Engineer: The target is an AlpA family phage regulatory protein from Acinetobacter: MSGPYLKTTEVGQRYGGVSGRTLHRWQQTRDFPKPAISYRGGASLWKIEDLEDWEQKQFTQLGTA

The starting antibody Fv, numbered sequentially along each chain: VH: QVQLVQSGAEMKKPGASVKVSCKASGYTFTKHVIHWVRQAPGQGLEWMGWINPSNGLTNYAQKFQDWVTMTRDTSINTAYMELRLRSDDTAVYYCARDSPEVIPDALGDWGQGTLVTVSS VL: DIQMTQSPSFLSASVGDRVTITCRASQGVSSELAWYQQKPGKAPKLLIYAASSLYRGVPSRFGGSGSGTEFTLTISSLQPEDFATYYCQQLDEEPFTFGPGTKVEIK

A model of the two together, with the target as the first chain:
Amino acid sequence: MSGPYLKTTEVGQRYGGVSGRTLHRWQQTRDFPKPAISYRGGASLWKIEDLEDWEQKQFTQLGTA
Amino acid sequence: QVQLVQSGAEMKKPGASVKVSCKASGYTFTKHVIHWVRQAPGQGLEWMGWINPSNGLTNYAQKFQDWVTMTRDTSINTAYMELRLRSDDTAVYYCARDSPEVIPDALGDWGQGTLVTVSS
Amino acid sequence: DIQMTQSPSFLSASVGDRVTITCRASQGVSSELAWYQQKPGKAPKLLIYAASSLYRGVPSRFGGSGSGTEFTLTISSLQPEDFATYYCQQLDEEPFTFGPGTKVEIK
């Protein structure tokens, strides 16, 4: 069981295998959440709760078709 | 229905500018970026850049960086692409939207295209 | 910039044939690859996203596979309405480059 955080590669896998470049771009293009924790020279970590909140907003928009 | 409706064909001389409009309907305009893609006659597709309508942020392909300006007017749900024209800029110019149901990104909704003809 | 190539540039096939089109990227693009169909005088139409996912409304005879640098589009049983030019596009790293296209003619 992973903790409440996902690293970049795990987040990418959650969304169809996207790269970290795409996750960064989505912060500018899709209002994607910033990492909750970033270390100098280390991994970025996202809170699962923040990802779930973002998914709710994104996929609610899909339902309006 | 998502629709992207573009302005009509233009005929211009080298050195002039053209401003192509792309009016969006059927979705929340500020929630999705608009890409611009062009296609010279008989040629393939060339990505030019995108604009985020919510804040006006843009990213251009380097080839177009000094030549193109992308803007939007959120009060009328319209994106614009303005290009300073050279003789080799004859092409059909398309606007396209990232579709929210498409993850990762891809261009699911396209305008009908705007032919810009540059002749001396 | 990521260079995209496609092979073949042109093909002619009969109705019912299985058609395979290959797209190659000059560096890895993960699975961030789309396929488009374009008919003369029309805007491109999205077929496949995320290398292998079928876009809504696209017939199931279309399929995509691959990751990294090599991707394929397959039409399992070519139909007369599939006469078109097909383009791949990578969406991993800006500029989001397209392949040069593959023109498919029906015999």

Analyst: Every structure and binding outcome here comes from computation rather than experiment.

Engineer: Predict the consequence of heavy-chain p.Val33Leu/p.Ser99Gln with light-chain p.Ser31Pro for target engagement.

Analyst: Probably weaker engagement, so the starting design remains the baseline. Heavy-chain Val33 rests against target Thr29, while the serines only graze the target. The variant cannot be placed reliably, leaving the cause unclear.

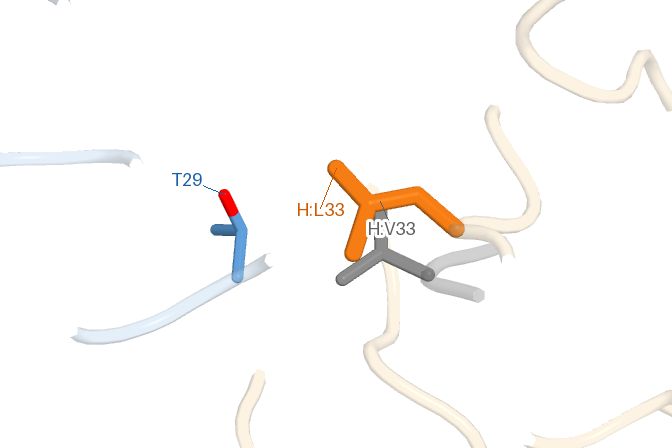
Heavy-chain p.Val33Leu beside target Thr29, with the old side chain gray, the new one orange and target residues blue. Here and below, any dashes link polar atoms that lie close in one sampled model; the text goes by what most predictions agree on, which may be fewer bonds.

Engineer: Would light-chain p.Glu32Phe/p.Leu91Ile disrupt binding?

Analyst: Yes, predicted binding is severely disrupted, and neither replacement is kept. Light-chain Glu32 hydrogen-bonds to target Ser19 and Thr22, which phenylalanine's side chain cannot do. That seems the likelier problem, since light-chain Leu91 bonds to target Arg25 through its backbone, but no dependable structure emerges to check.

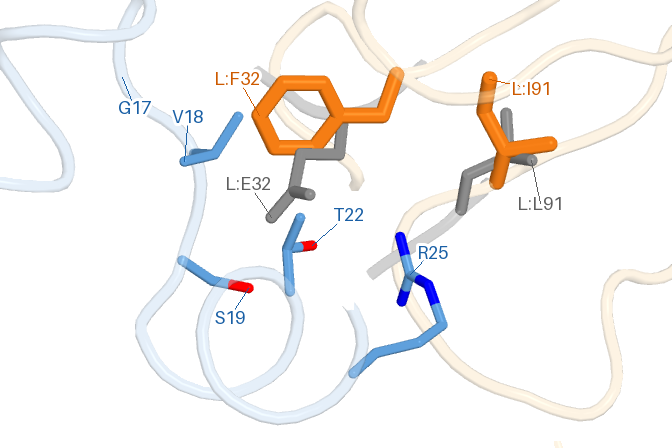
Light-chain p.Glu32Phe/p.Leu91Ile with target Ser19, Thr22 and Arg25.

Engineer: What does heavy-chain p.Lys31Gln/p.Glu101Phe with light-chain p.Leu91Tyr do to the strength of the complex?

Analyst: Nothing notable is predicted, so the baseline stands. Heavy-chain Gln31 settles against target Gln61, and heavy-chain Phe101 against target Gln58, Phe59 and Leu62, where their predecessors hardly touched. Light-chain Tyr91 keeps the backbone bond. Heavy-chain Ile103 loses contact with target Trp26, perhaps offsetting the added packing.

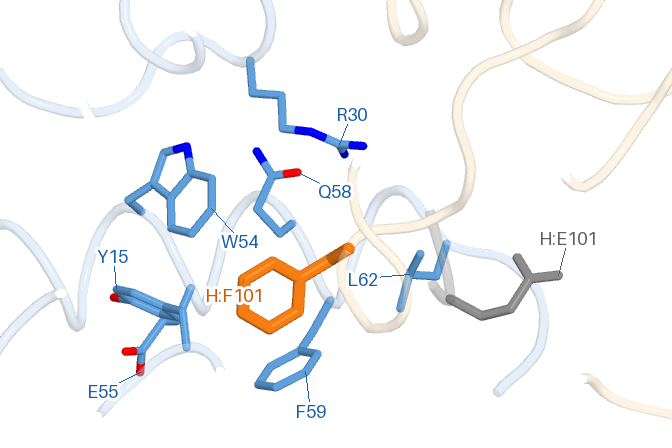
Heavy-chain p.Glu101Phe near target Gln58, Phe59 and Leu62, with the old binder laid onto the new pose.

Engineer: I'm thinking about heavy-chain p.Asp98Arg/p.Pro104Phe. Worth it?

Analyst: Probably, yes. A gain in binding is predicted, and this becomes the baseline. Heavy-chain Phe104 keeps proline's contact with target Val18 and also reaches Gly16. Heavy-chain Arg98 lies against target Arg30 despite their like charges. Nearby, heavy-chain Ile103 gains a backbone hydrogen bond to target Arg30 and contact with Trp54. A better-seated loop may outweigh the repulsion, though neither replacement can be credited alone.

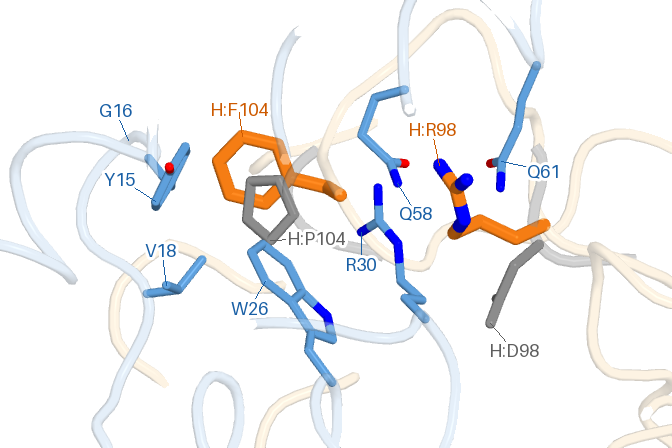
Heavy-chain p.Asp98Arg/p.Pro104Phe with target Gly16, Val18 and Arg30.

Engineer: Predict how heavy-chain p.Phe104Tyr/p.Asp105Tyr affects engagement.

Analyst: Probably far weaker engagement, so both are dropped. In the baseline, heavy-chain Asp105 forms salt bridges with target Arg25 and Arg30 and a hydrogen bond to Trp26. Losing that charge plausibly matters more than adding a hydroxyl to heavy-chain Phe104, although the variant's placement is uncertain.

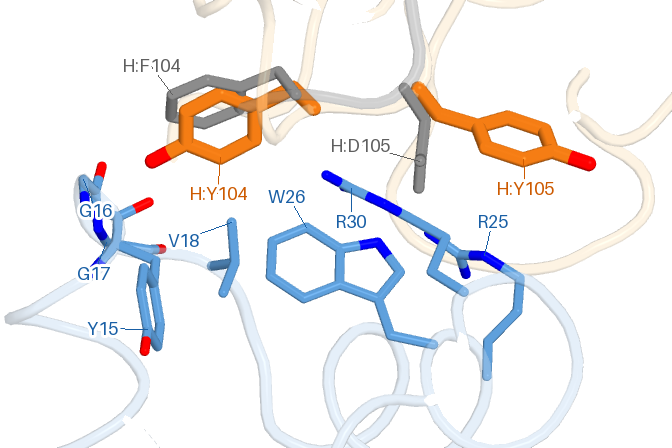
Heavy-chain p.Phe104Tyr/p.Asp105Tyr laid onto the earlier pose, near target Val18, Arg25, Trp26 and Arg30.

Engineer: Would heavy-chain p.Arg98Tyr/p.Asp105Arg with light-chain p.Phe96Tyr disrupt binding?

Analyst: Yes, a large loss is predicted, and the baseline holds. Heavy-chain Arg105 would put a positive charge where aspartate paired with target Arg25 and Arg30, suggesting repulsion. The other replaced residues also lean on those arginines, and without a trustworthy structure the effects cannot be separated.

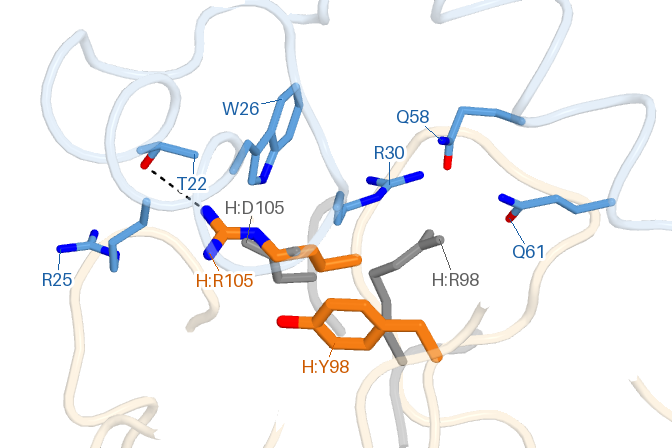
Heavy-chain p.Arg98Tyr/p.Asp105Arg with target Arg25, Trp26 and Arg30.

Engineer: What does heavy-chain p.Asn52Ile/p.Phe104Tyr with light-chain p.Ser31Ala do to the complex?

Analyst: It is predicted to weaken it, so none carries forward. Heavy-chain Tyr104 adds hydrogen bonds to the target backbone at Tyr15 and Gly16, and light-chain Ala31 bonds backbone to backbone with target Gly17. However, heavy-chain Ile52 trades asparagine's bond to the target Gln28 backbone for packing against Gln28 and Thr29. That trade may cost more than the new bonds return.

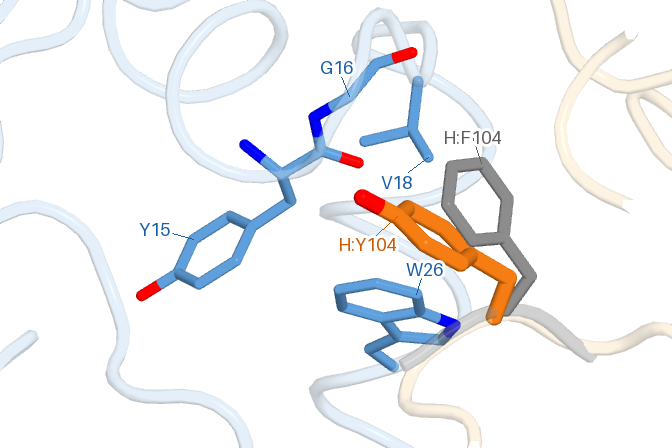
Heavy-chain p.Phe104Tyr with target Tyr15, Gly16 and Val18.

Engineer: Is heavy-chain p.Ser54Lys/p.Glu101Asn with light-chain p.Ser30Leu worth making?

Analyst: Probably, yes. Predicted binding improves, making this the baseline. Heavy-chain Lys54 forms a salt bridge with target Asp31, where serine had no lasting contact. Light-chain Leu30 exchanges serine's hydrogen bond to the target Gly17 backbone for packing against Val18 and Ser19. Heavy-chain Asn101 only brushes target Leu62, as glutamate did. The charge pair and the packing could each contribute.

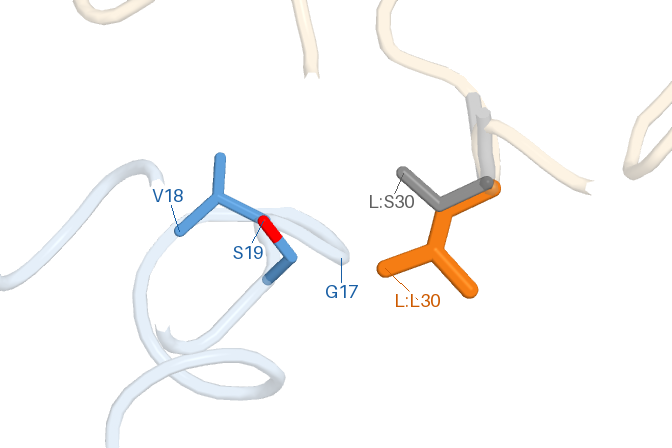
Light-chain p.Ser30Leu with target Gly17, Val18 and Ser19.

Engineer: Predict the consequence of heavy-chain p.Phe104Thr with light-chain p.Leu91Val/p.Glu93Asp.

Analyst: Probably stronger engagement, and all three join the baseline. The contacts do not readily explain it. Heavy-chain Thr104 gives up phenylalanine's packing, light-chain Asp93 touches target Arg21 without glutamate's salt bridge, and heavy-chain Asp105 loses its bridge to target Arg30. Light-chain Val91 retains the backbone bond to target Arg25, while light-chain Ser31 gains one to target Gly17.

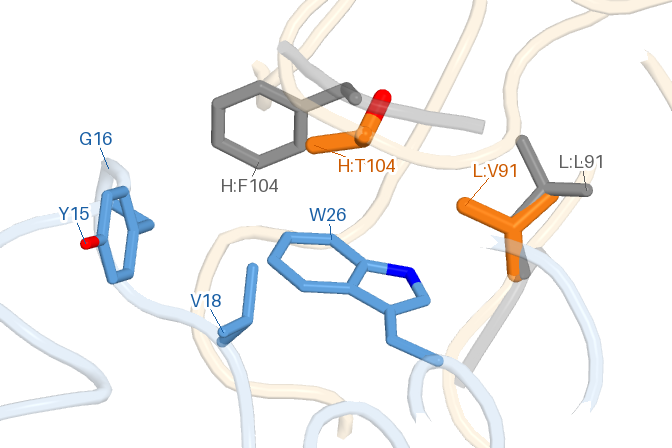
Heavy-chain p.Phe104Thr and light-chain p.Leu91Val with target Gly16, Val18 and Trp26.

Engineer: Would heavy-chain p.Trp50Met/p.Ile103Val with light-chain p.Glu32Lys disrupt binding?

Analyst: Yes, computed binding falls sharply, and the variant is set aside. Its geometry is unresolved, but lysine cannot accept hydrogen bonds from target Ser19 and Thr22 as light-chain Glu32 can. The smaller heavy-chain residues may also sacrifice Trp50's packing against target Thr29 and Ile103's against target Tyr15 and Phe59.

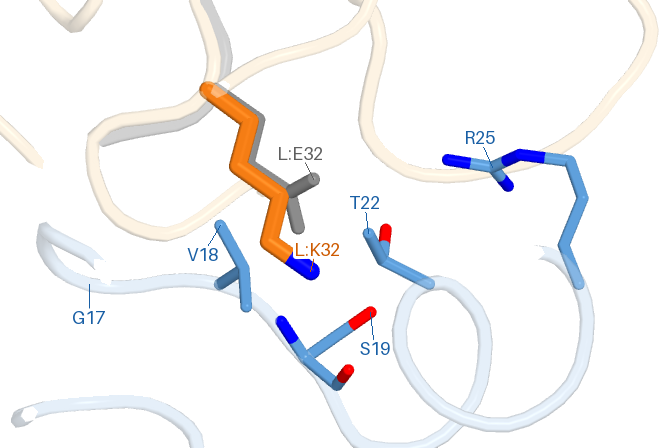
Light-chain p.Glu32Lys laid onto the earlier pose, beside target Val18, Ser19 and Thr22.

Engineer: What does heavy-chain p.Lys54Asn/p.Asp105Leu with light-chain p.Ser31Leu do to the strength of the complex?

Analyst: It greatly weakens the modelled complex, so the baseline stays. No convincing arrangement emerges. Neutral replacements would remove the salt bridges from heavy-chain Lys54 to target Asp31 and from heavy-chain Asp105 to target Arg25, a likely cost. Whether light-chain Leu31 preserves the backbone bond to target Gly17 is unknown.

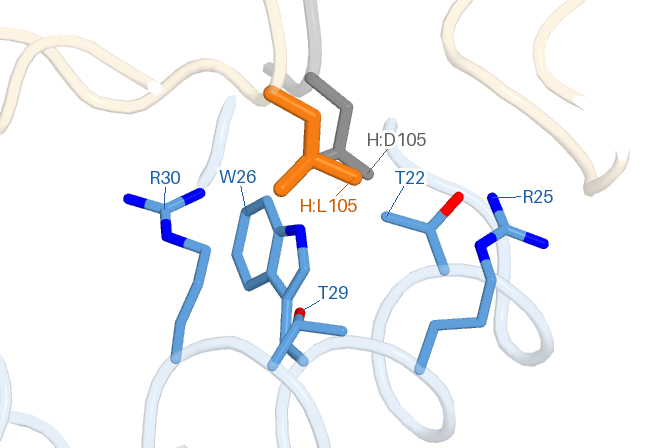
Heavy-chain p.Asp105Leu with target Arg25, Trp26 and Arg30.

Engineer: I'm thinking about heavy-chain p.Ile103Asp with light-chain p.Asp92Ser. Worth it?

Analyst: Probably not; binding is predicted to fall steeply, and neither is kept. Heavy-chain Asp103 would put a charge against target Tyr15 and Phe59, aromatic residues suited to isoleucine. Light-chain Ser92 would forfeit aspartate's salt bridge with target Arg21. Both explanations are inferred from the baseline, since the variant has no reliable pose.

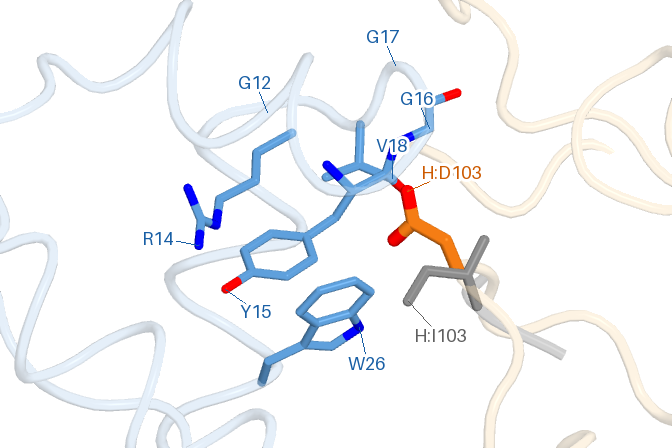
Heavy-chain p.Ile103Asp laid onto the earlier pose, near target Tyr15, Val18 and Trp26.

Engineer: Predict what heavy-chain p.Leu57Val/p.Arg98Lys/p.Asp105Phe means for engagement.

Analyst: Probably much weaker engagement, leaving the baseline unchanged. Heavy-chain Lys98 sits against target Arg30 as arginine did, but heavy-chain Val57 no longer reaches target Gln28. Heavy-chain Phe105 loses aspartate's bonds to target Arg25 and Trp26 and finds no stable contact, again suggesting that this site favors a carboxylate.

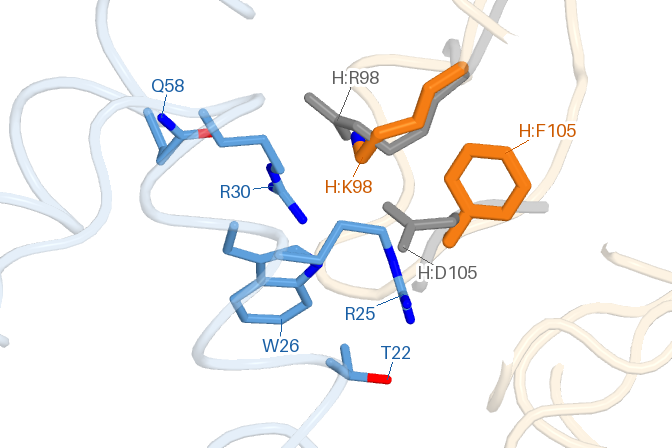
Heavy-chain p.Arg98Lys/p.Asp105Phe with target Arg25, Trp26 and Arg30.

Engineer: Would heavy-chain p.Arg98Val with light-chain p.Leu30Tyr/p.Tyr55Glu disrupt binding?

Analyst: Yes, weaker binding is expected, so these are dropped. Heavy-chain Val98 removes the like charge beside target Arg30 but scarcely reaches it, and the backbone bond to that arginine shifts from heavy-chain Ile103 to Thr104. Light-chain Tyr30 keeps contact with target Val18 and Ser19 but loses Gly17. Light-chain position 55 has no steady contact either way. Lost packing may contribute, though heavy-chain Ile103 gains some against target Trp26 and Trp54.

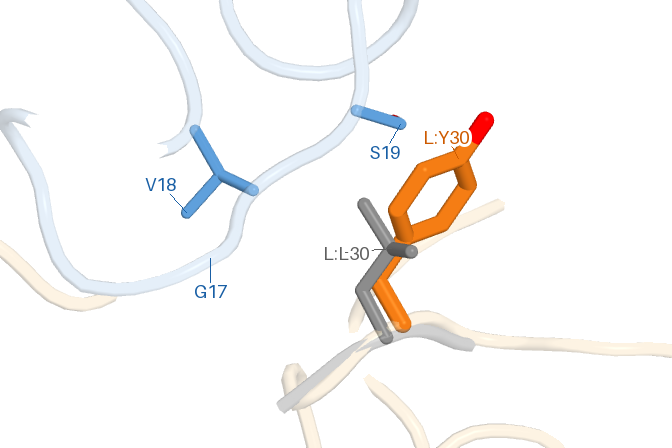
Light-chain p.Leu30Tyr with target Gly17, Val18 and Ser19.

Engineer: What does heavy-chain p.Trp50Glu/p.Asp105Tyr do to the complex?

Analyst: It is predicted to weaken it severely, and the baseline is retained. The variant cannot be positioned with confidence. It removes both the ring resting on target Thr29 and the carboxylate holding target Arg25 and Trp26, and either loss could matter.

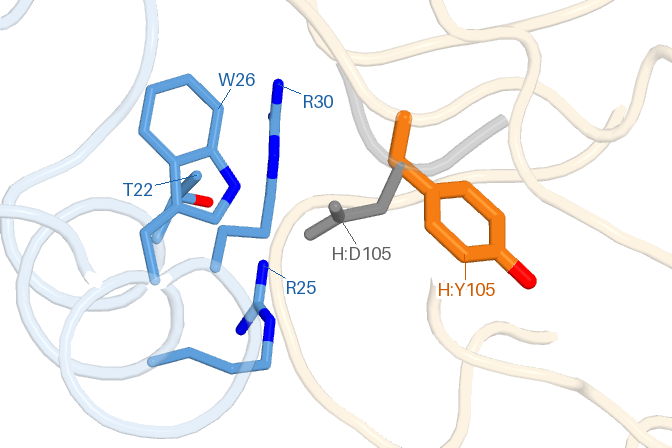
Heavy-chain p.Asp105Tyr with target Arg25, Trp26 and Arg30.

Engineer: Which design is best overall?

Analyst: The one carrying heavy-chain p.Ser54Lys/p.Asp98Arg/p.Glu101Asn/p.Pro104Thr and light-chain p.Ser30Leu/p.Leu91Val/p.Glu93Asp. It has a confidently modelled interface and far better predicted binding than the start: VH: QVQLVQSGAEMKKPGASVKVSCKASGYTFTKHVIHWVRQAPGQGLEWMGWINPKNGLTNYAQKFQDWVTMTRDTSINTAYMELRLRSDDTAVYYCARRSPNVITDALGDWGQGTLVTVSS VL: DIQMTQSPSFLSASVGDRVTITCRASQGVLSELAWYQQKPGKAPKLLIYAASSLYRGVPSRFGGSGSGTEFTLTISSLQPEDFATYYCQQVDDEPFTFGPGTKVEIK

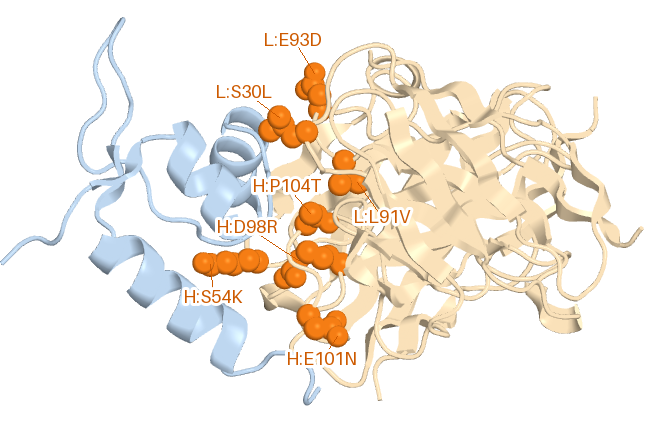
The final complex, with the target pale blue, the binder pale orange and side chains that differ from the start as orange spheres.

Engineer: What does this target want from a binder?

Analyst: The predictions favor carboxylates facing its arginines and hydrogen-bond donors: heavy-chain Asp105 at target Arg25 and Trp26, light-chain Asp92 at target Arg21, and light-chain Glu32 at target Ser19 and Thr22. They also favor hydrophobic packing from heavy-chain Ile103 against target Tyr15 and Phe59, and heavy-chain Trp50 against target Thr29. Heavy-chain Lys54 opposite target Asp31 and light-chain Leu30 over target Val18 accompany a predicted gain, while light-chain position 91, bonding through its backbone, accommodates several side chains.

The predictions argue against neutralizing or reversing those carboxylates, putting charge into the hydrophobic contacts, or assuming that extra contacts bring improvement. Because replacements always come in groups here, each single-position preference remains an inference.